# Tuning a nanobody against a ribosomal subunit interface protein

The target, a ribosomal subunit interface protein from the Parcubacteria group: MRVSLKGTNIALLESTREYVYRKIVRMTEKLLVRECEAISLEIEVGKTTKHHKTGPYFRAEANLSTGKNLLRAEAAGETLNEAIDLVEEELEVEIKKFKERRRSLMLKNARKLKRE

The starting binder, a 121-residue nanobody: EVQLVESGGGVVQPGGSLRLSCAASGFTFDDAFLYWYRQAAGIERELIARIDDDGVTGYVDSVKGRFTISRDNSENTMYLQMNSLRAEDTGLYYCAALDFGIILYDSPNYWGQGTLVTVSS

Here is the predicted structure of the unmutated complex.
């Protein structure tokens, strides 16, 4: 899997890279281990462009390309790691939906092949 | 120092079998995700098989049912059993690892030097 990580309005610390890999990349690799197609994962993390008295100061986004499909997750948090955690949770849901759609297509194709 | 050393490559007839080995050192093997890639002449390396830290495997369609990836954590060694070999399986075979205990810039982050497999009559 090809992984791209970009920081926006922050210095991209090595501890942040490690956290993204342990939270998002590891989960994605494990859930897609049986899907040996070309996969790329583009991750962006950083500060928001807004200065608020309240509300989230950090944002994360993940775009997972799985052949012809694009799965996207985006979240904000009061800390960078919180935003990353929320993206991980959302992306996991999107990957599970993708796998369900693929399983349904495989079952449809198996019935087609049995009919000839 | 991280090392991945492939062995077991050679010349084999179509329909034959080979078993590749990848001996690893210098990182926490048990926690790593492991991969086999191959490279035919003039083509970029392609992923052909992978195995995660729990032993769950994945294969590309062209090798599924013919190739089996495995790992032996007690020996820090990964294997590729290749059966029913075809001329199109000819190429340089690389082992690779993704180690989550270090700073990552690319994935996988460790690579072997490769072992040559030639399938010809």
């Amino acid at each position: 899997m090809r992984v791209s990580l970009k920081g926006t309005n922050i210095a991209l610390l090595e501890s942040t890279r490690e956290y993204v890999y342990r939270k998002i990349v590891r989960m994605t690799e494990k859930l897609l281990v049986r899907e040996c197609e070309a996969i790329s994962l583009e991750i962006e993390v950083g500060k928001t462009t807004k200065h608020h008295k309240t509300g989230p100061y950090f944002r994360a986004e993940a775009n997972l390309s799985t052949g012809k499909n694009l799965l996207r997750a985006e979240a904000a948090g009061e800390t960078l790691n919180e935003a990353i955690d929320l993206v991980e949770e959302e992306l996991e849901v999107e990957i599970k939906k993708f796998k369900e759609r693929r399983r349904s297509l495989m079952l449809k194709n198996a019935r087609k092949l049995k009919r000839e | 120092e991280v090392q991945l050393v492939e062995s077991g490559g050679g010349v084999v007839q179509p329909g034959g079998s080979l078993r590749l080995s990848c001996a690893a050192s210098g990182f926490t093997f048990d926690d790593a995700f492991l991969y086999w890639y191959r490279q035919a002449a003039g083509i970029e390396r392609e992923l052909i098989a992978r195995i995660d830290d729990d032993g769950v495997t994945g294969y590309v369609d062209s090798v599924k049912g013919r190739f089996t990836i495995s790992r032996d954590n007690s020996e820090n060694t990964m294997y590729l059993q290749m059966n029913s070999l075809r001329a199109e399986d000819t190429g340089l075979y690389y082992c690779a690892a993704l180690d989550f205990g270090i700073i990552l810039y690319d994935s996988p982050n460790y690579w072997g030097q490769g072992t040559l497999v030639t399938v010809s009559s």

The site centres on a helical stretch of the target, Glu14 to Leu32, and the following loop, Val33 to Cys36. Numbering is sequential along each chain, with no antibody scheme. All structures and outcomes here come from computation, and no affinity is measured.

In the starting model, the binder's CDR2 residues Asp52, Asp53 and Asp54 form salt bridges with target Lys30. Binder Arg50 pairs with target Glu29 and hydrogen-bonds to the backbone beyond it, while Phe33 and Tyr35 of CDR1 also reach Glu29. CDR3 lies along the helix, placing Phe100 against target Tyr21 and Arg26. Each trial makes swaps in the best design so far, called the parent, and is compared with it.

## CDR2 and the far end of CDR3

Trial 1 is p.Asp52Arg + p.Gly58Arg + p.Tyr59Glu, and by the model's reckoning it is a far weaker binder than the parent. No reliable bound arrangement emerges. Arginine at 52 replaces a partner of target Lys30 with a like charge, and at 58 it adds bulk beside the target's loop. Repulsion and crowding are both plausible, but these swaps aren't tested separately.

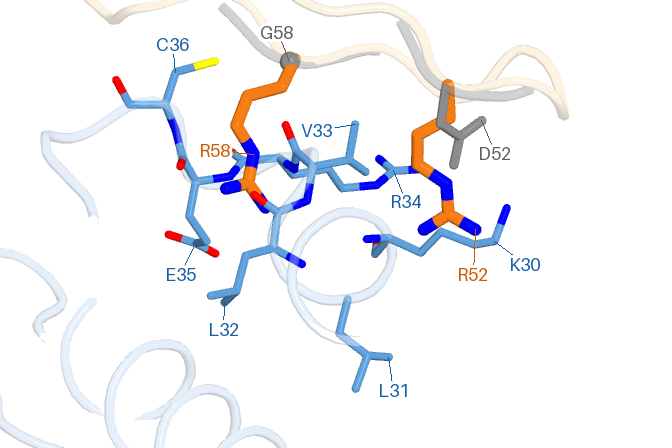
Swaps p.Asp52Arg + p.Gly58Arg are overlaid on the parent's pose by target Lys30 to Cys36, with old side chains gray, new ones orange and target residues blue. These views use one predicted model apiece and draw its polar contacts as dashes; only those that persist from model to model count as bonds in the text.

Here's what p.Ser107Tyr does in trial 2: it raises predicted affinity. The CDR3 serine only grazes target Met1, Val3 and Glu29. Tyrosine rests against them and hydrogen-bonds to Glu29, as suits a nonpolar ring with a polar tip. Elsewhere, binder Phe100 gains target Val25 and binder Val56 loses target Arg34. This variant becomes the parent.

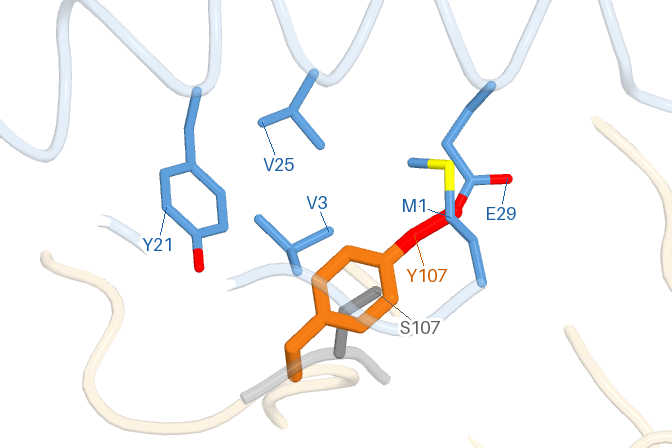
Swap p.Ser107Tyr is shown with target Met1, Val3, Tyr21, Val25 and Glu29.

## CDR3 along the helix

Trial 3 makes p.Gly58Asp + p.Phe100Trp + p.Ile103Met, and judged against the parent, its modelled hold is far looser. In the parent, Phe100 sits against target Tyr21, Val25 and Arg26, and Ile103 against target Glu14. Tryptophan may be too large for its spot, but the variant can't be placed with confidence, and any of the swaps could be responsible.

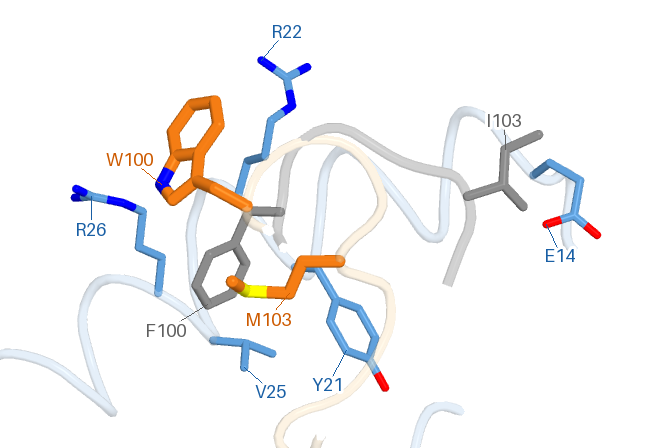
Swaps p.Phe100Trp + p.Ile103Met are overlaid on the parent's pose near target Glu14, Tyr21, Val25 and Arg26.

In trial 4, p.Gly101Phe is predicted to make a much looser binder. Glycine only brushes target Glu18, yet replacing it leaves no dependable pose. This parent's CDR3 may need the room or the backbone freedom that glycine offers.

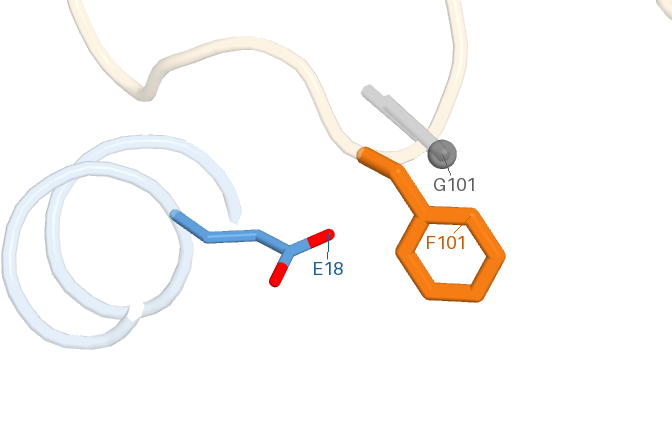
Swap p.Gly101Phe is overlaid on the parent's pose beside target Glu18.

Trial 5, p.Asp30Ser + p.Phe100Tyr + p.Tyr107Gly: computed binding deteriorates sharply. Binder Asp30, in CDR1, has no lasting contact to lose. The other swaps alter the ring on the helix and remove the one beside target Met1 and Val3. With no trustworthy complex, their effects can't be separated here.

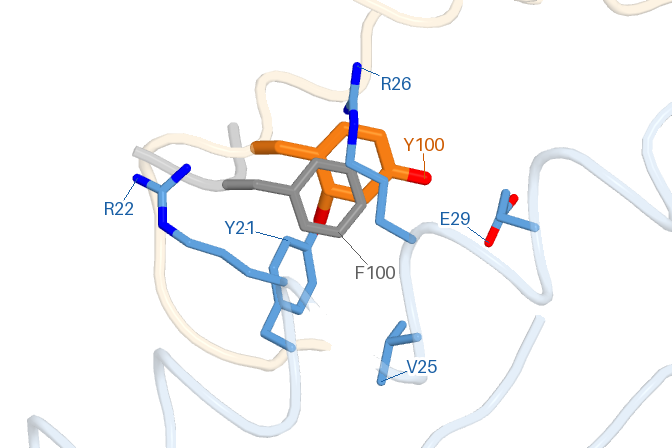
Swap p.Phe100Tyr is shown with target Tyr21, Arg22, Val25, Arg26 and Glu29.

Trial 6 is p.Phe100Tyr alone, which the model rates a far weaker binder than the parent. An added hydroxyl is enough to leave the pose uncertain. A reasonable inference is that a polar tip is costly against target Tyr21, Val25 and the carbon chain of Arg26.

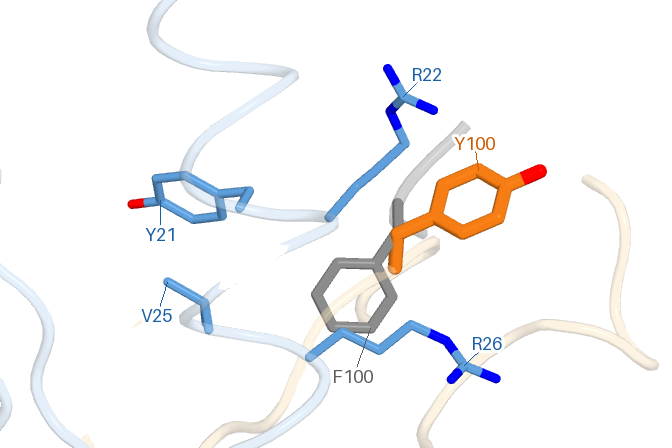
Swap p.Phe100Tyr is overlaid on the parent's pose among target Tyr21, Arg22, Val25 and Arg26.

## The edges of the site

In trial 7, p.Val56Ile + p.Leu104Thr + p.Tyr105Gly keeps predicted affinity about unchanged. In CDR2, isoleucine meets target Val33 as valine does. In CDR3, Leu104's packing against target Tyr21 and backbone hydrogen bond to Arg17 disappear, as does Tyr105's faint contact. Binder Ile103 moves from target Glu14 to Tyr21, which may compensate. The parent stays.

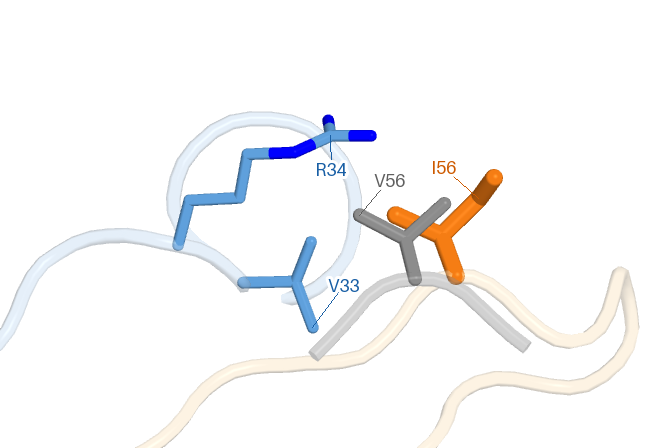
Swap p.Val56Ile is shown beside target Val33 and Arg34.

Trial 8 makes p.Val56Ile + p.Thr57Glu + p.Ile102Arg, and against the parent its predicted hold is firmer. The contacts hardly explain this: position 56 still meets target Val33, positions 57 and 102 remain peripheral, and binder Phe100 gains target Arg22. Longer-range attraction may help, since the new glutamate lies near target Arg34 and the new arginine near target Glu18. No swap can be credited alone, and all three carry forward as the new parent.

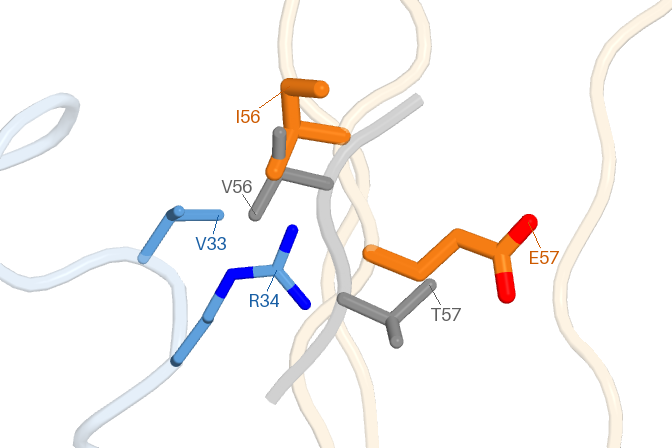
Swaps p.Val56Ile + p.Thr57Glu are shown beside target Val33 and Arg34.

## The middle of the site, Tyr21 to Lys30

In trial 9, p.Asp30Ser + p.Phe100Tyr + p.Gly101Phe is expected to make a looser binder than the parent. Ser30 stays off the target, Tyr100 keeps the old ring's neighbours and adds target Val25, and Phe101 reaches target Arg22. The contacts don't account for the decline, a reminder that extra packing needn't improve a design.

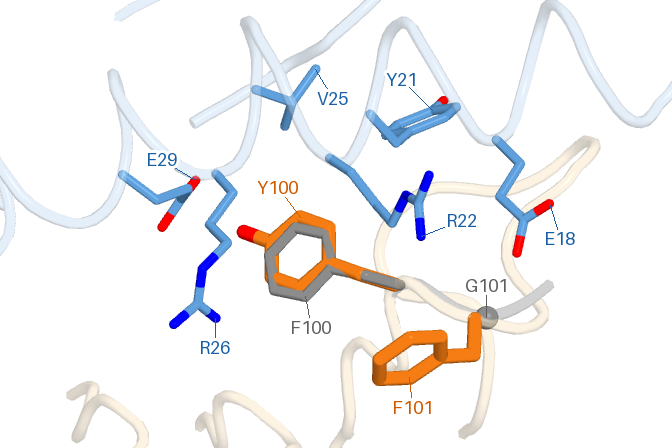
Swaps p.Phe100Tyr + p.Gly101Phe are shown with target Glu18, Tyr21, Arg22, Val25 and Arg26.

Trial 10, p.Phe33Val + p.Phe100Leu + p.Ile103Leu: modelled binding falls steeply, with no convincing pose. In the parent, Phe33 spans target Arg26, Glu29 and Lys30, Phe100 covers Tyr21, Arg22 and Arg26, and Ile103 meets Glu14 and Glu18. Flat rings may cover these long side chains better than smaller branched groups do, though no swap is isolated.

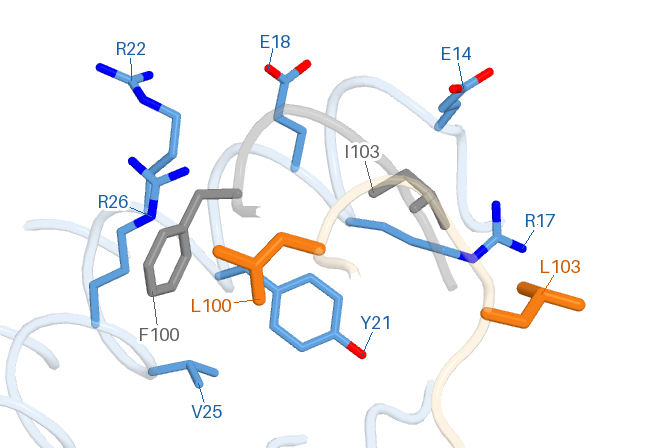
Swaps p.Phe100Leu + p.Ile103Leu are shown with target Glu14, Glu18, Tyr21, Arg22 and Arg26.

Trial 11 is p.Arg50Tyr + p.Tyr59Ile + p.Leu98Met, by the model's reckoning a far weaker binder, with no settled placement. Binder Arg50 bridges to target Glu29 and hydrogen-bonds to the backbone of Leu32, Val33 and Glu35. Tyrosine can't reproduce that network, which makes it the main suspect. Still, Leu98 against target Tyr21 and Tyr59 near the target's loop change too.

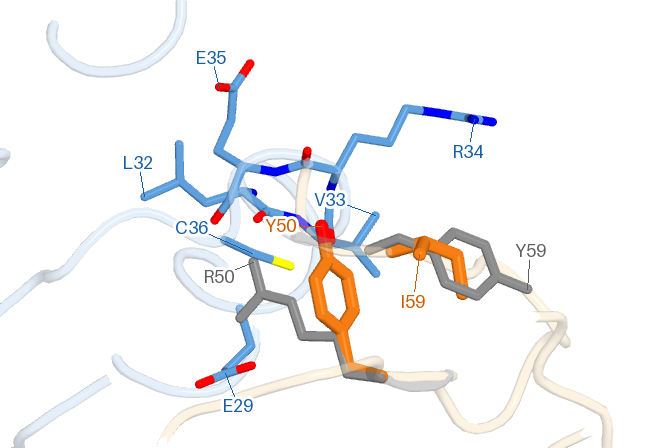
Swaps p.Arg50Tyr + p.Tyr59Ile are overlaid on the parent's pose by target Glu29 and Leu32 to Cys36.

Here's what p.Phe33Asp + p.Gly58Trp + p.Tyr107Ala does in trial 12: it greatly lowers predicted affinity. No reliable complex is found, so the possible causes come from the parent's geometry. Aspartate replaces a ring with a negative charge beside target Glu29, tryptophan may crowd the target's loop, and alanine lacks tyrosine's reach toward target Met1 and Val3.

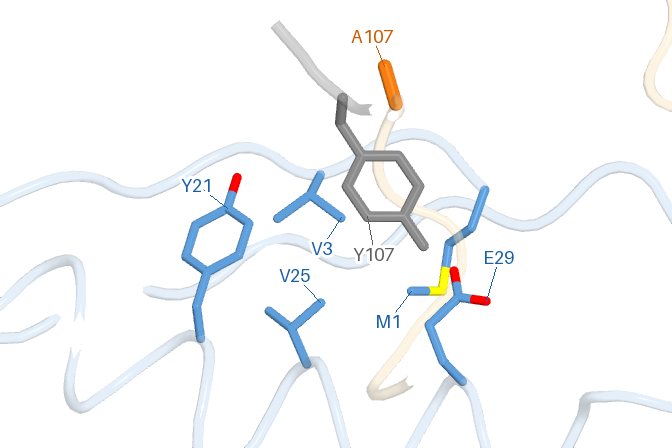
Swap p.Tyr107Ala is overlaid on the parent's pose near target Met1, Val3, Tyr21 and Glu29.

Trial 13 applies p.Phe100Tyr alone to the current parent, and its computed hold is far looser. The pose shifts, and the ring keeps target Tyr21 and Arg26 but loses Arg22. The hydroxyl is thus unfavorable in two different parents. The milder loss in trial 9 suggests that the accompanying swaps there partly offset it.

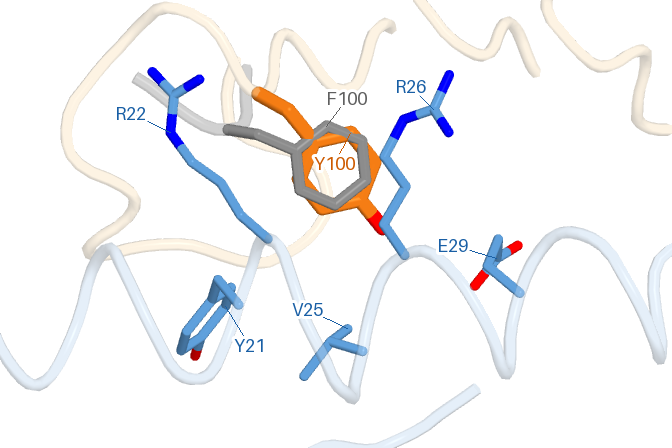
Swap p.Phe100Tyr is shown among target Tyr21, Arg22, Val25, Arg26 and Glu29.

In trial 14, p.Tyr35Asn + p.Asp53Tyr + p.Gly101His is predicted to give a much looser binder, whose position can't be pinned down. Asparagine may be too short to keep Tyr35's hydrogen bond to target Glu29, and neutral tyrosine can't replace Asp53's salt bridges to target Arg26 and Lys30. Histidine also adds bulk near target Glu18. Each could contribute.

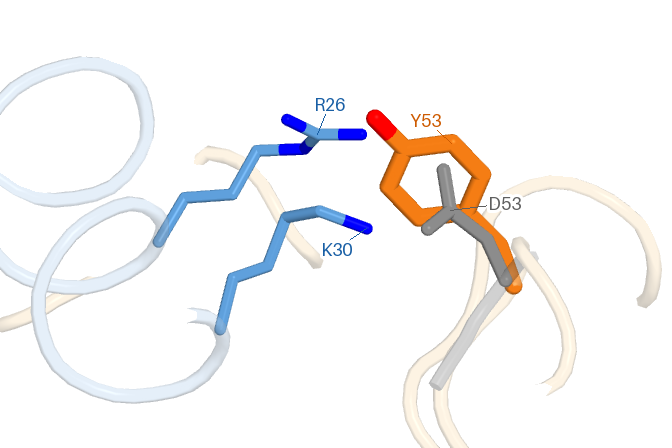
Swap p.Asp53Tyr is overlaid on the parent's pose beside target Arg26 and Lys30.

## Aromatic side chains of CDR2 and CDR3

Trial 15, p.Tyr59Ile: predicted binding deteriorates versus the parent. Tyrosine only skims target Arg34 and Cys36, and isoleucine makes no lasting contact. The binder's framework residue Leu47 also loses target Cys36, although Tyr105 gains target Glu14 and Tyr107 gains Val25. Tyr59 may therefore act indirectly, by supporting the binder surface that faces the loop.

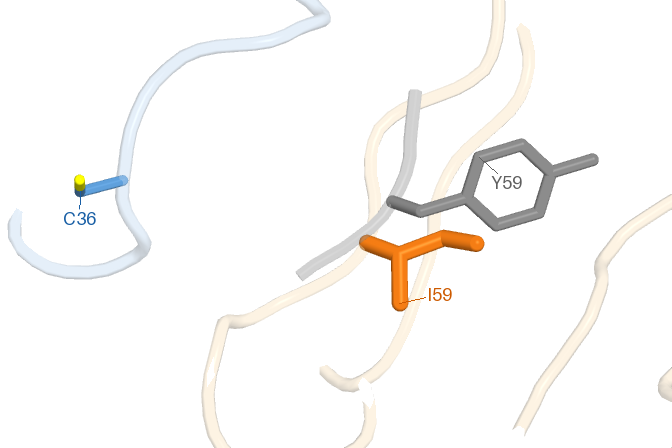
Swap p.Tyr59Ile is shown near target Cys36.

Trial 16 is p.Tyr107Gly, which the model finds about as good a binder as the parent. The ring's packing and its hydrogen bond to target Glu29 are gone. Instead, the glycine backbone hydrogen-bonds to target Tyr21, binder Asp106 reaches target Val3 and Ser4, and binder Leu104 meets target Glu14. CDR3 seems to compensate by rearranging, so tyrosine can beat serine without being indispensable. The parent keeps Tyr107.

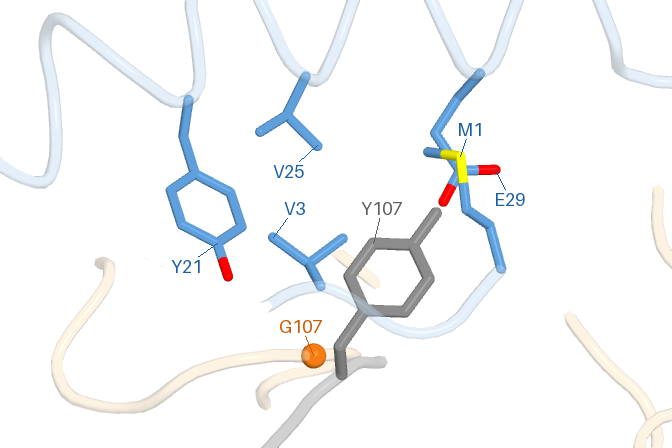
Swap p.Tyr107Gly is shown with target Met1, Val3, Tyr21, Val25 and Glu29.

Trial 17 makes p.Glu57Gln + p.Phe100Tyr + p.Tyr107Ile, and its modelled hold is far looser than the parent's. Gln57 stays peripheral, while Tyr100 trades target Arg22 for Val25. Ile107 keeps target Val3 and Tyr21 but loses Met1 and Glu29, and binder Leu47 loses target Cys36. Given trial 13, Tyr100 could suffice for the drop, so little can be said about the other swaps.

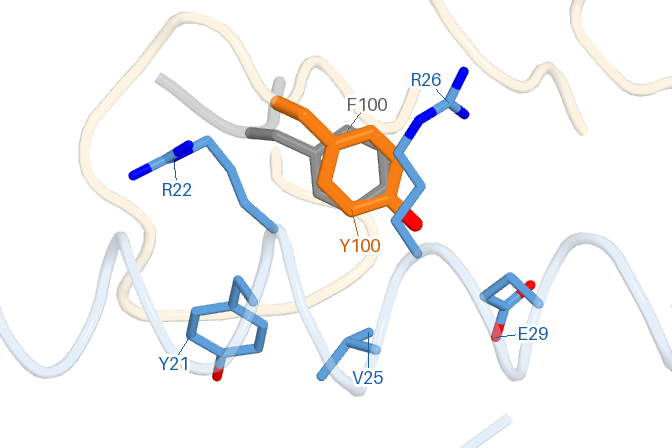
Swap p.Phe100Tyr is shown beside target Tyr21, Arg22, Val25, Arg26 and Glu29.

In trial 18, p.Phe100Asp sharply lowers predicted affinity and leaves no credible pose. An acid might seem a natural partner for target Arg22 and Arg26. However, phenylalanine offers those arginines and Tyr21 a broad nonpolar face, which a small charged group apparently can't replace.

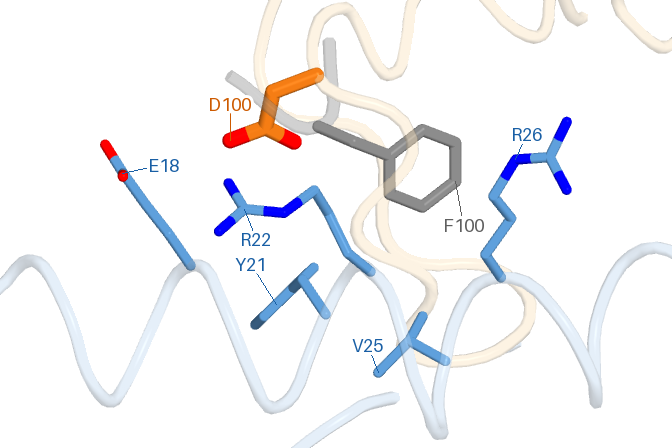
Swap p.Phe100Asp is overlaid on the parent's pose among target Glu18, Tyr21, Arg22, Val25 and Arg26.

## The whole interface

The best design is the one from trial 8, carrying p.Val56Ile + p.Thr57Glu + p.Ile102Arg + p.Ser107Tyr. It is predicted to bind far better than the start, with moderate confidence in the modelled interface.

Its sequence: EVQLVESGGGVVQPGGSLRLSCAASGFTFDDAFLYWYRQAAGIERELIARIDDDGIEGYVDSVKGRFTISRDNSENTMYLQMNSLRAEDTGLYYCAALDFGRILYDYPNYWGQGTLVTVSS

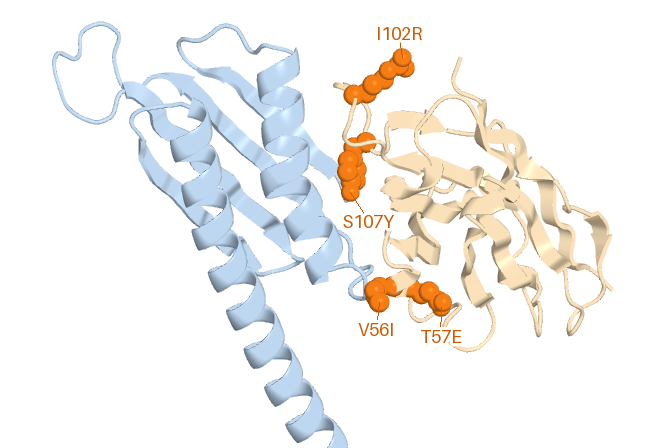
The final complex is shown with the target pale blue, the binder pale orange and side chains that differ from the start as orange spheres.

The predictions most clearly favor phenylalanine at binder position 100, against target Tyr21, Arg22 and Arg26. Single swaps also support keeping Gly101 and Tyr59, despite their slight contacts. Around target Glu29 and Lys30, the favored designs retain the ring of Phe33, the hydrogen bond of Tyr35, basic Arg50 and acidic Asp52 to Asp54, though that evidence comes only from contacts and combined swaps.

The edges allow more freedom. The models prefer tyrosine to serine at 107, while glycine does about as well as tyrosine in the final design. They favor Ile56, Glu57 and Arg102 as a set, with each new charge near an opposite one on the target, and they tolerate smaller residues at 104 and 105 alongside Ile56.

On these predictions, avoid a hydroxyl or an acid at 100, and be wary of bulk at 58 or 101 and of disturbing the charge pairs with target Glu29 and Lys30.